# Fitting a minibinder to peptide deformylase

A metal-binding cysteine marks the active site of peptide deformylase, the enzyme that removes the formyl group from new bacterial proteins. Our target is the Amycolatopsis version, and our binder is a 63-residue miniprotein.

Target sequence: MRGVTVHAIRIAGDPVLHAPTREVVGFDEELRTLTEDMFETMYAAEGVGLAANQIGIDLRVFVYDCPDDEGNQHKGLVVNPRLETSEVPESMPDPDDDWEGCLSAPGESYPTGRASWAKVTGFDLEGQPIEVEGTGYFARCLQHETDHLDGYIYLDRLIGRYAREAKRMLKRNKWGVPGNSWLPEPADV

Starting binder: RVEDMSDEELEEFARHEPRRLAFAMDRVEDEEDKERIFRFLSAALGGRVTTERDLRRELPPRQ

At the start, the binder's second helix lies against target Y43, E46 and D65, and its fourth faces acidic loops. Its tail reaches target Y137 and H144, near that cysteine, C102. All structures and binding outcomes here are computational estimates, with nothing measured. Each mutant is built on and compared with the baseline, the best design so far.

## Mutant 1: positions 27, 56 and 61

The mutations are R to K at positions 27 and 56, and P to R at position 61. The old residues touch target D65, P67 and the V48/Y137 pair, respectively. Predicted binding is essentially unchanged, so the baseline stays. Binder K27 loses the salt bridge to D65 while K56 gains bridges to target D69 and D97, possibly an even trade.

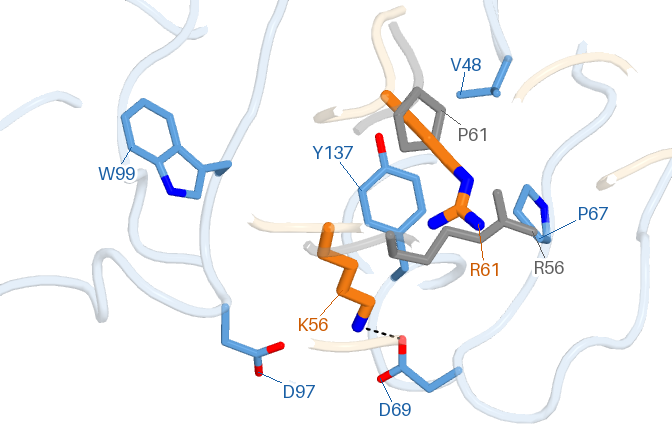
P to R at position 61 and R to K at position 56, old side chains gray and new orange, with target residues including V48, D69, D97 and Y137 in blue. In every panel, a dashed line is a polar contact in that particular model; the description keeps to bonds found in a majority of the models.

## Mutant 2: position 60

P to F at position 60 replaces a proline that grazes target W99. The mutant ranks lower and is dropped. It has no reliable modelled placement; perhaps proline's rigidity helps shape the tail.

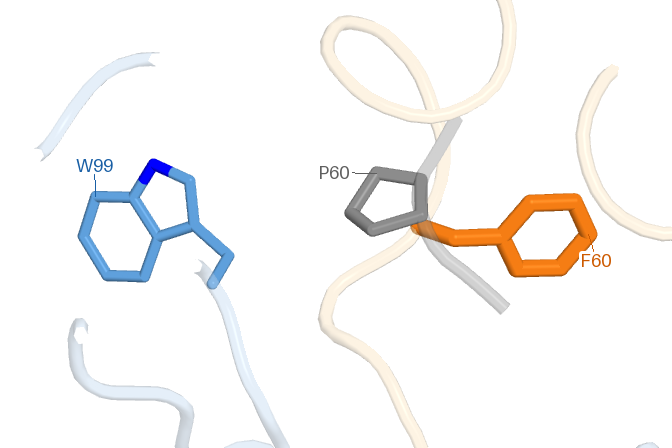
P to F at position 60, beside target W99.

## Mutant 3: positions 23 and 26

F to L at position 23 removes a ring resting on target Y43, E46 and G47. D to T at position 26 replaces a residue skimming target P67 and Q73. The pair is predicted to be harmless, and the baseline stands. Binder L23 keeps only E46, but new contacts from T26 and R27 may compensate.

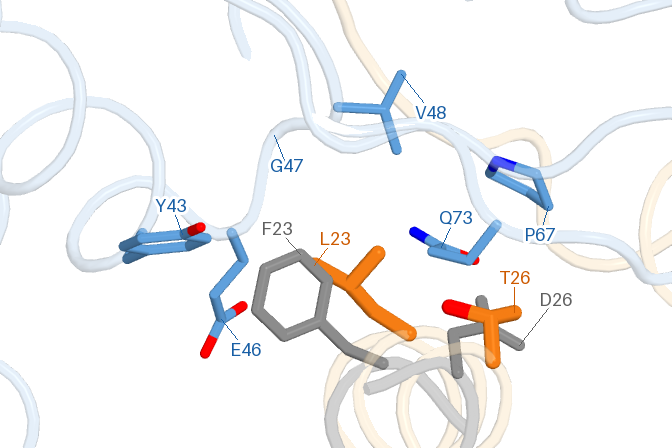
F to L at position 23 and D to T at position 26, near target Y43, E46 and P67.

## Mutant 4: positions 23, 57 and 60

F to E at position 23 removes the same ring. R to S at position 57 and P to D at position 60 alter faint contacts with target D96 and W99. Predicted binding is reduced, with no dependable pose. The acidic site may repel the added negative charge.

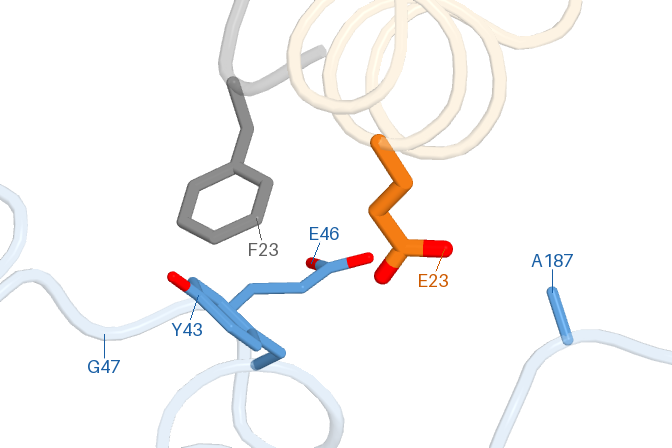
F to E at position 23, overlaid on the baseline pose near target Y43, E46 and G47.

## Mutant 5: position 63

Q to M at position 63 replaces a glutamine that touches target V48 and H144 and hydrogen-bonds to Y137. The mutant ranks higher and becomes the baseline. Methionine adds contacts with target R140 and C141, plus a backbone hydrogen bond to G101. A flexible, nonpolar side chain probably suits this pocket better than an amide.

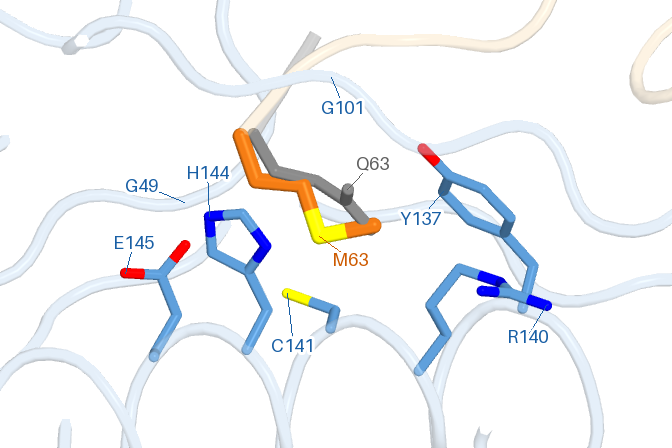
Q to M at position 63, among target G101, Y137, R140, C141 and H144.

## Mutant 6: positions 20 and 23

R to Q at position 20 replaces the salt-bridge partner of target E46, and F to D at position 23 replaces the ring beside it. The result ranks far lower and cannot be placed confidently. Removing a positive charge and adding a negative one near E46 is a likely cause.

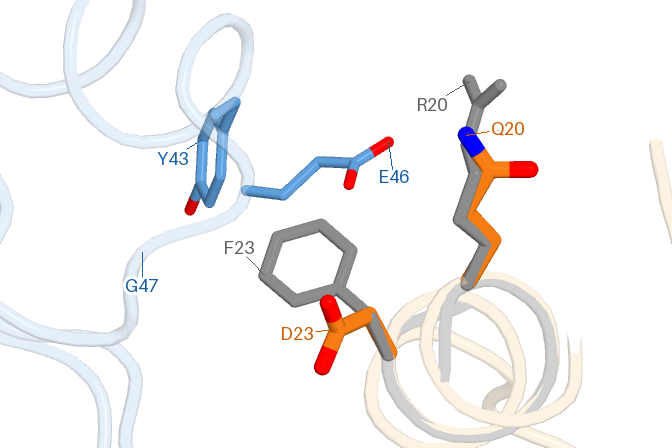
R to Q at position 20 and F to D at position 23, overlaid on the baseline pose near target Y43, E46 and G47.

## Mutant 7: positions 23, 53 and 60

This mutant combines F to I at position 23, R to K at position 53 and P to M at position 60. The originals meet the target's Y43 patch, D97 and W99, respectively. It is predicted to bind far worse. Without a trustworthy pose, contacts cannot explain why.

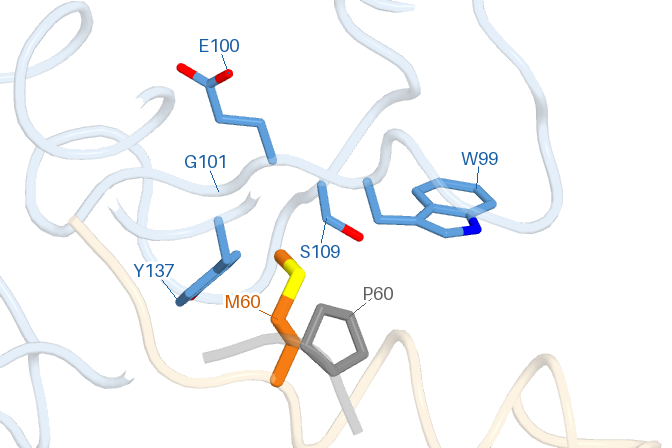
P to M at position 60, near target W99, E100 and Y137.

## Mutant 8: positions 23 and 52

F to W at position 23 enlarges the ring on target Y43, E46 and G47. E to Y at position 52 replaces an acid lying against target D69, E70 and G71. Predicted binding is greatly improved, and both mutations enter the baseline.

Binder W23 hydrogen-bonds to the backbone of target E46 and G47, while Y52 rests on target E70 and G71. Tryptophan's ring NH offers a donor that phenylalanine lacks, and tyrosine may relieve charge repulsion. Either or both could drive the gain.

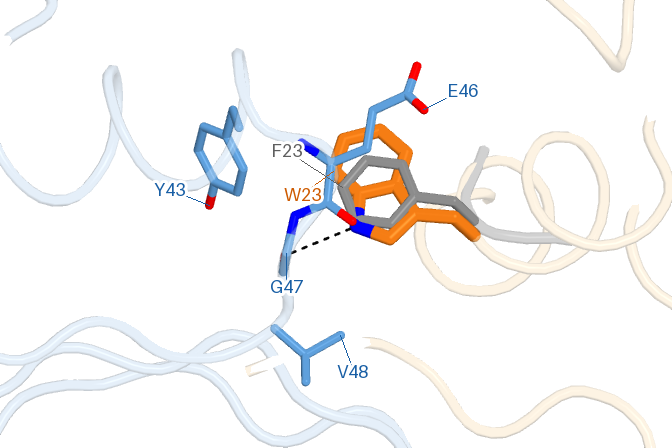
F to W at position 23, against target Y43, E46 and G47.

## Mutant 9: positions 20, 53 and 63

R to Q at position 20 and R to K at position 53 alter the partners of target E46 and D97, while M to R at position 63 changes the pocket residue. The set is computed to be strongly unfavorable. Both salt bridges vanish, and binder R63 leaves the pocket's helix for target G101 and C102. Any of these losses could matter.

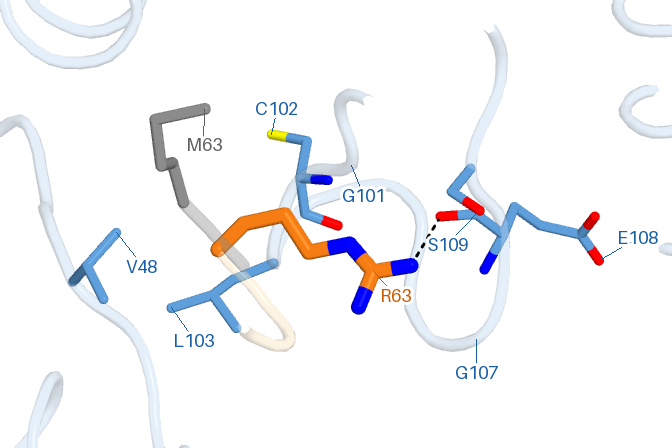
M to R at position 63, near target G101, C102 and L103.

## Mutant 10: positions 23 and 57

W to H at position 23 shrinks the ring on target Y43 and E46, and R to K at position 57 alters a contact with target D96 and D97. The mutant ranks far lower. Histidine loses Y43 and one hydrogen bond, and lysine hardly reaches the aspartates, suggesting that both fall short.

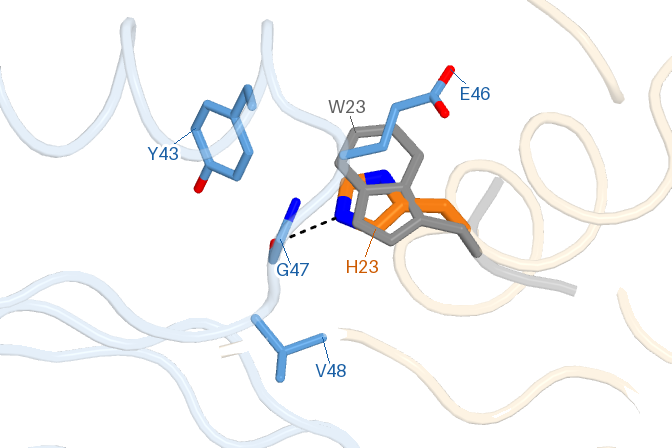
W to H at position 23, beside target Y43, E46 and G47.

## Mutant 11: positions 20 and 27

R to H at positions 20 and 27 replaces the arginines paired with target E46 and D65. Predicted binding is sharply reduced. The histidines still touch those acids but form no salt bridges, probably because histidine is shorter and mostly neutral.

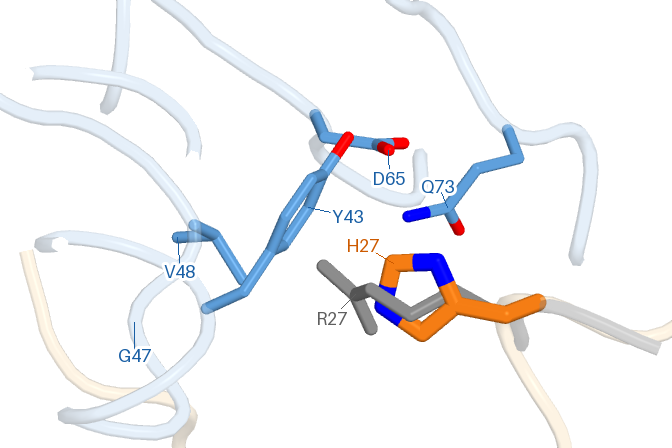
R to H at position 27, near target G47 and D65.

## Mutant 12: position 26

D to F at position 26 swaps an acid resting on target P67 for a ring. This mutation is predicted to be very harmful. The ring adds target G71, but binder R53, P61 and M63 each lose a contact. Its bulk may shift the binder in this setting.

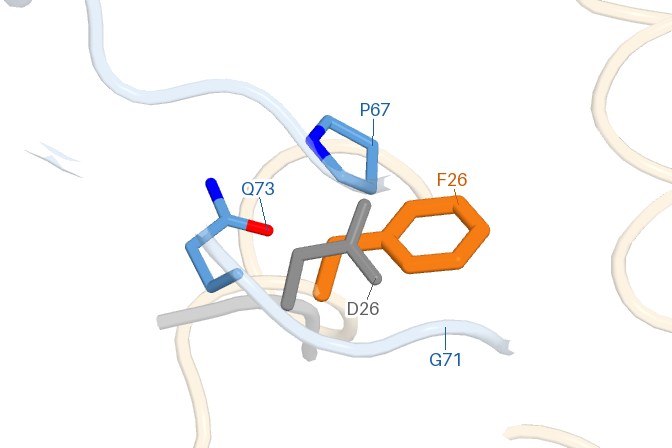
D to F at position 26, beside target P67, G71 and Q73.

## Mutant 13: positions 27 and 61

R to Y at position 27 replaces an arginine bonded to target G47 and D65. P to L at position 61 replaces a proline against target V48, P67 and Y137. The pair ranks far lower. Both new residues still touch the target, but the arginine's polar bonds and the tail's backbone hydrogen bond to Y137 disappear, which may explain the drop.

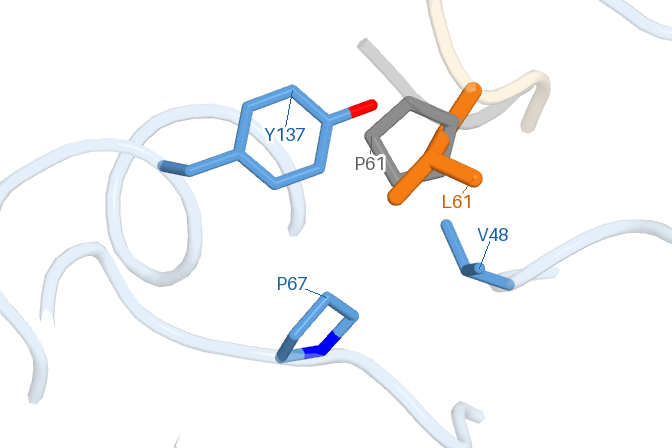
P to L at position 61, among target V48, P67 and Y137.

## Mutant 14: position 60

P to I at position 60 changes the proline lying on target W99. The mutant is predicted to bind worse. Isoleucine keeps W99 and adds target E100, so the cost may lie in backbone shape instead of local packing.

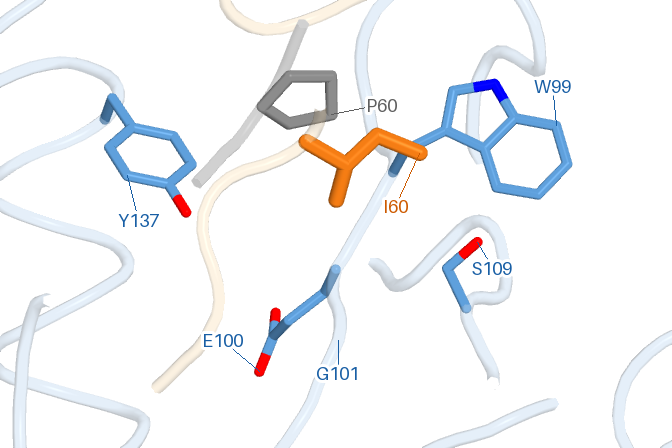
P to I at position 60, beside target W99 and E100.

## Mutant 15: positions 20, 52 and 57

Here come R to K at position 20, Y to F at position 52 and R to E at position 57, whose originals touch target E46, E70/G71 and D96/D97, respectively. The combination is computed to be unfavorable. The first two keep their contacts, but binder E57 puts a negative charge beside target D97, making repulsion a plausible cause.

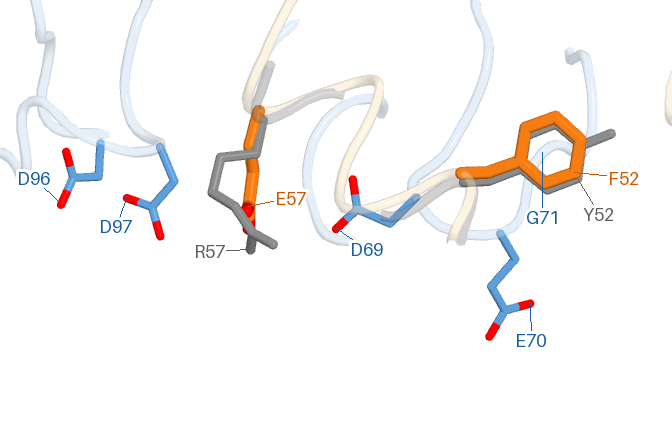
Y to F at position 52 and R to E at position 57, near target E70, G71, D96 and D97.

## Mutant 16: positions 26, 56 and 62

D to F at position 26 and R to L at position 56 change two neighbors of target P67. R to P at position 62 replaces a residue whose backbone bonds to target V48. Predicted binding is improved, and all three join the baseline.

Binder F26 touches target P67 and G71, and L56 spans target P67 and Y137. Binder P62 keeps the backbone bond and adds target G47 and L103. Since F26 alone ranks far lower, leucine's nonpolar packing, a stiffer tail or both may accommodate or outweigh it.

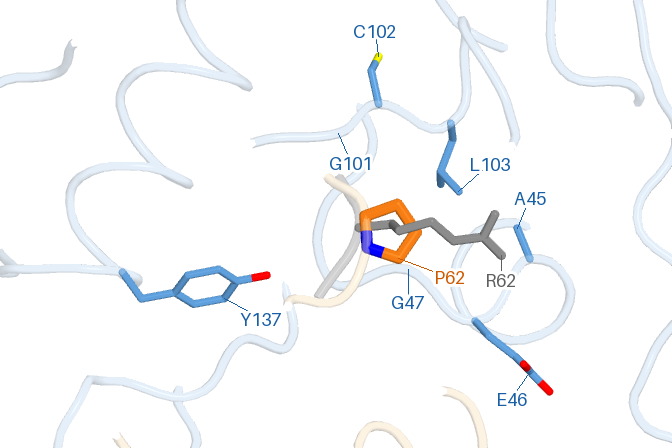
R to P at position 62, near target G47 and L103.

## Mutant 17: positions 52, 57 and 61

The mutations are Y to D at position 52, R to N at position 57 and P to H at position 61. The old residues meet target E70/G71, D97 and V48/Y137, respectively. The mutant ranks far lower. Binder D52 and N57 make no lasting contact, and H61 moves toward target E46 and G47. The fourth helix seems to loosen from the acidic loops.

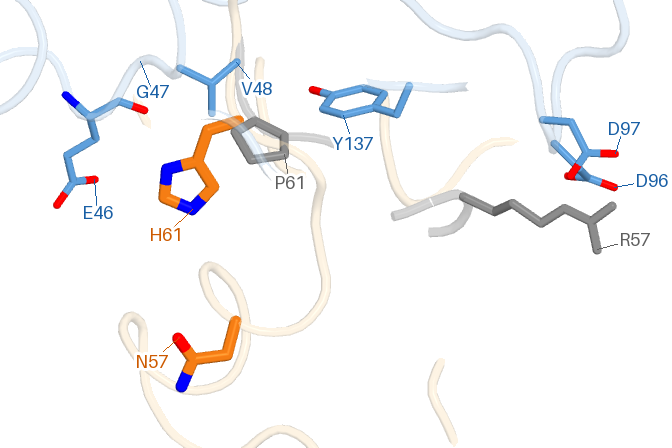
P to H at position 61 and R to N at position 57, with target E46, G47, D97 and Y137.

## Mutant 18: positions 20, 53 and 62

R to N at position 20 and R to F at position 53 replace the partners of target E46 and D69. P to K at position 62 changes the residue on target G47 and L103. Predicted binding is greatly reduced. Both salt bridges go, and binder W23 slips off target Y43 and E46, so the damage may spread beyond the mutated sites.

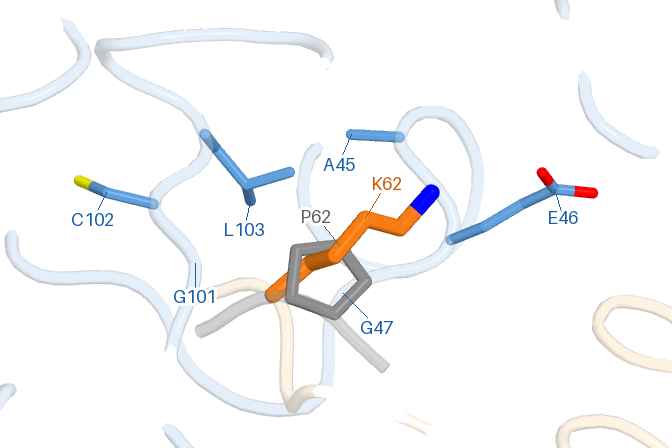
P to K at position 62, near target E46, G47 and L103.

## What the predictions favor

The best design is mutant 16, which ranks far higher than the start and has a confidently predicted interface.

Final binder: RVEDMSDEELEEFARHEPRRLAWAMFRVEDEEDKERIFRFLSAALGGRVTTYRDLLRELPPPM

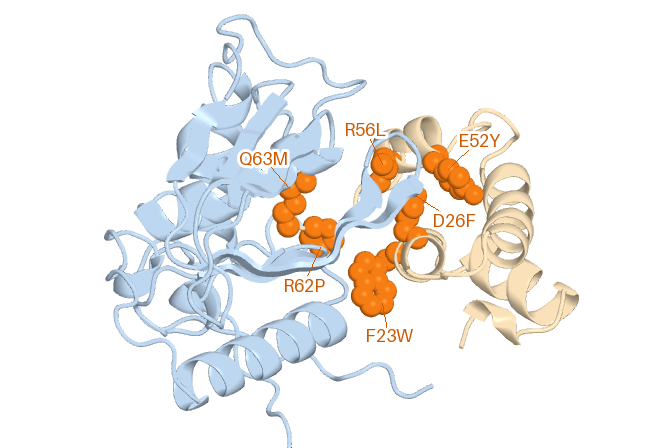
The final complex, target pale blue and binder pale orange, with side chains that differ from the start as orange spheres.

The predictions favor a nonpolar, proline-rich tail. Methionine at position 63, the only mutation that helps when tested alone, sits among target Y137, R140, C141 and H144. Binder P60 to P62 likely steer it there, and every mutant that replaces P60 ranks lower.

On the helices, the favored design has a large, hydrogen-bonding ring at position 23 and an uncharged ring at 52. Nonpolar F26 and L56 cover target P67, though their support comes only as a set with P62.

Around this core, arginines at binder positions 20, 53 and 57 pair with target E46, D69 and D97, and position 27 fares best with arginine or lysine. The predictions argue against acids at 23, 52 or 57, stripping out the salt bridges, and adding F26 on its own.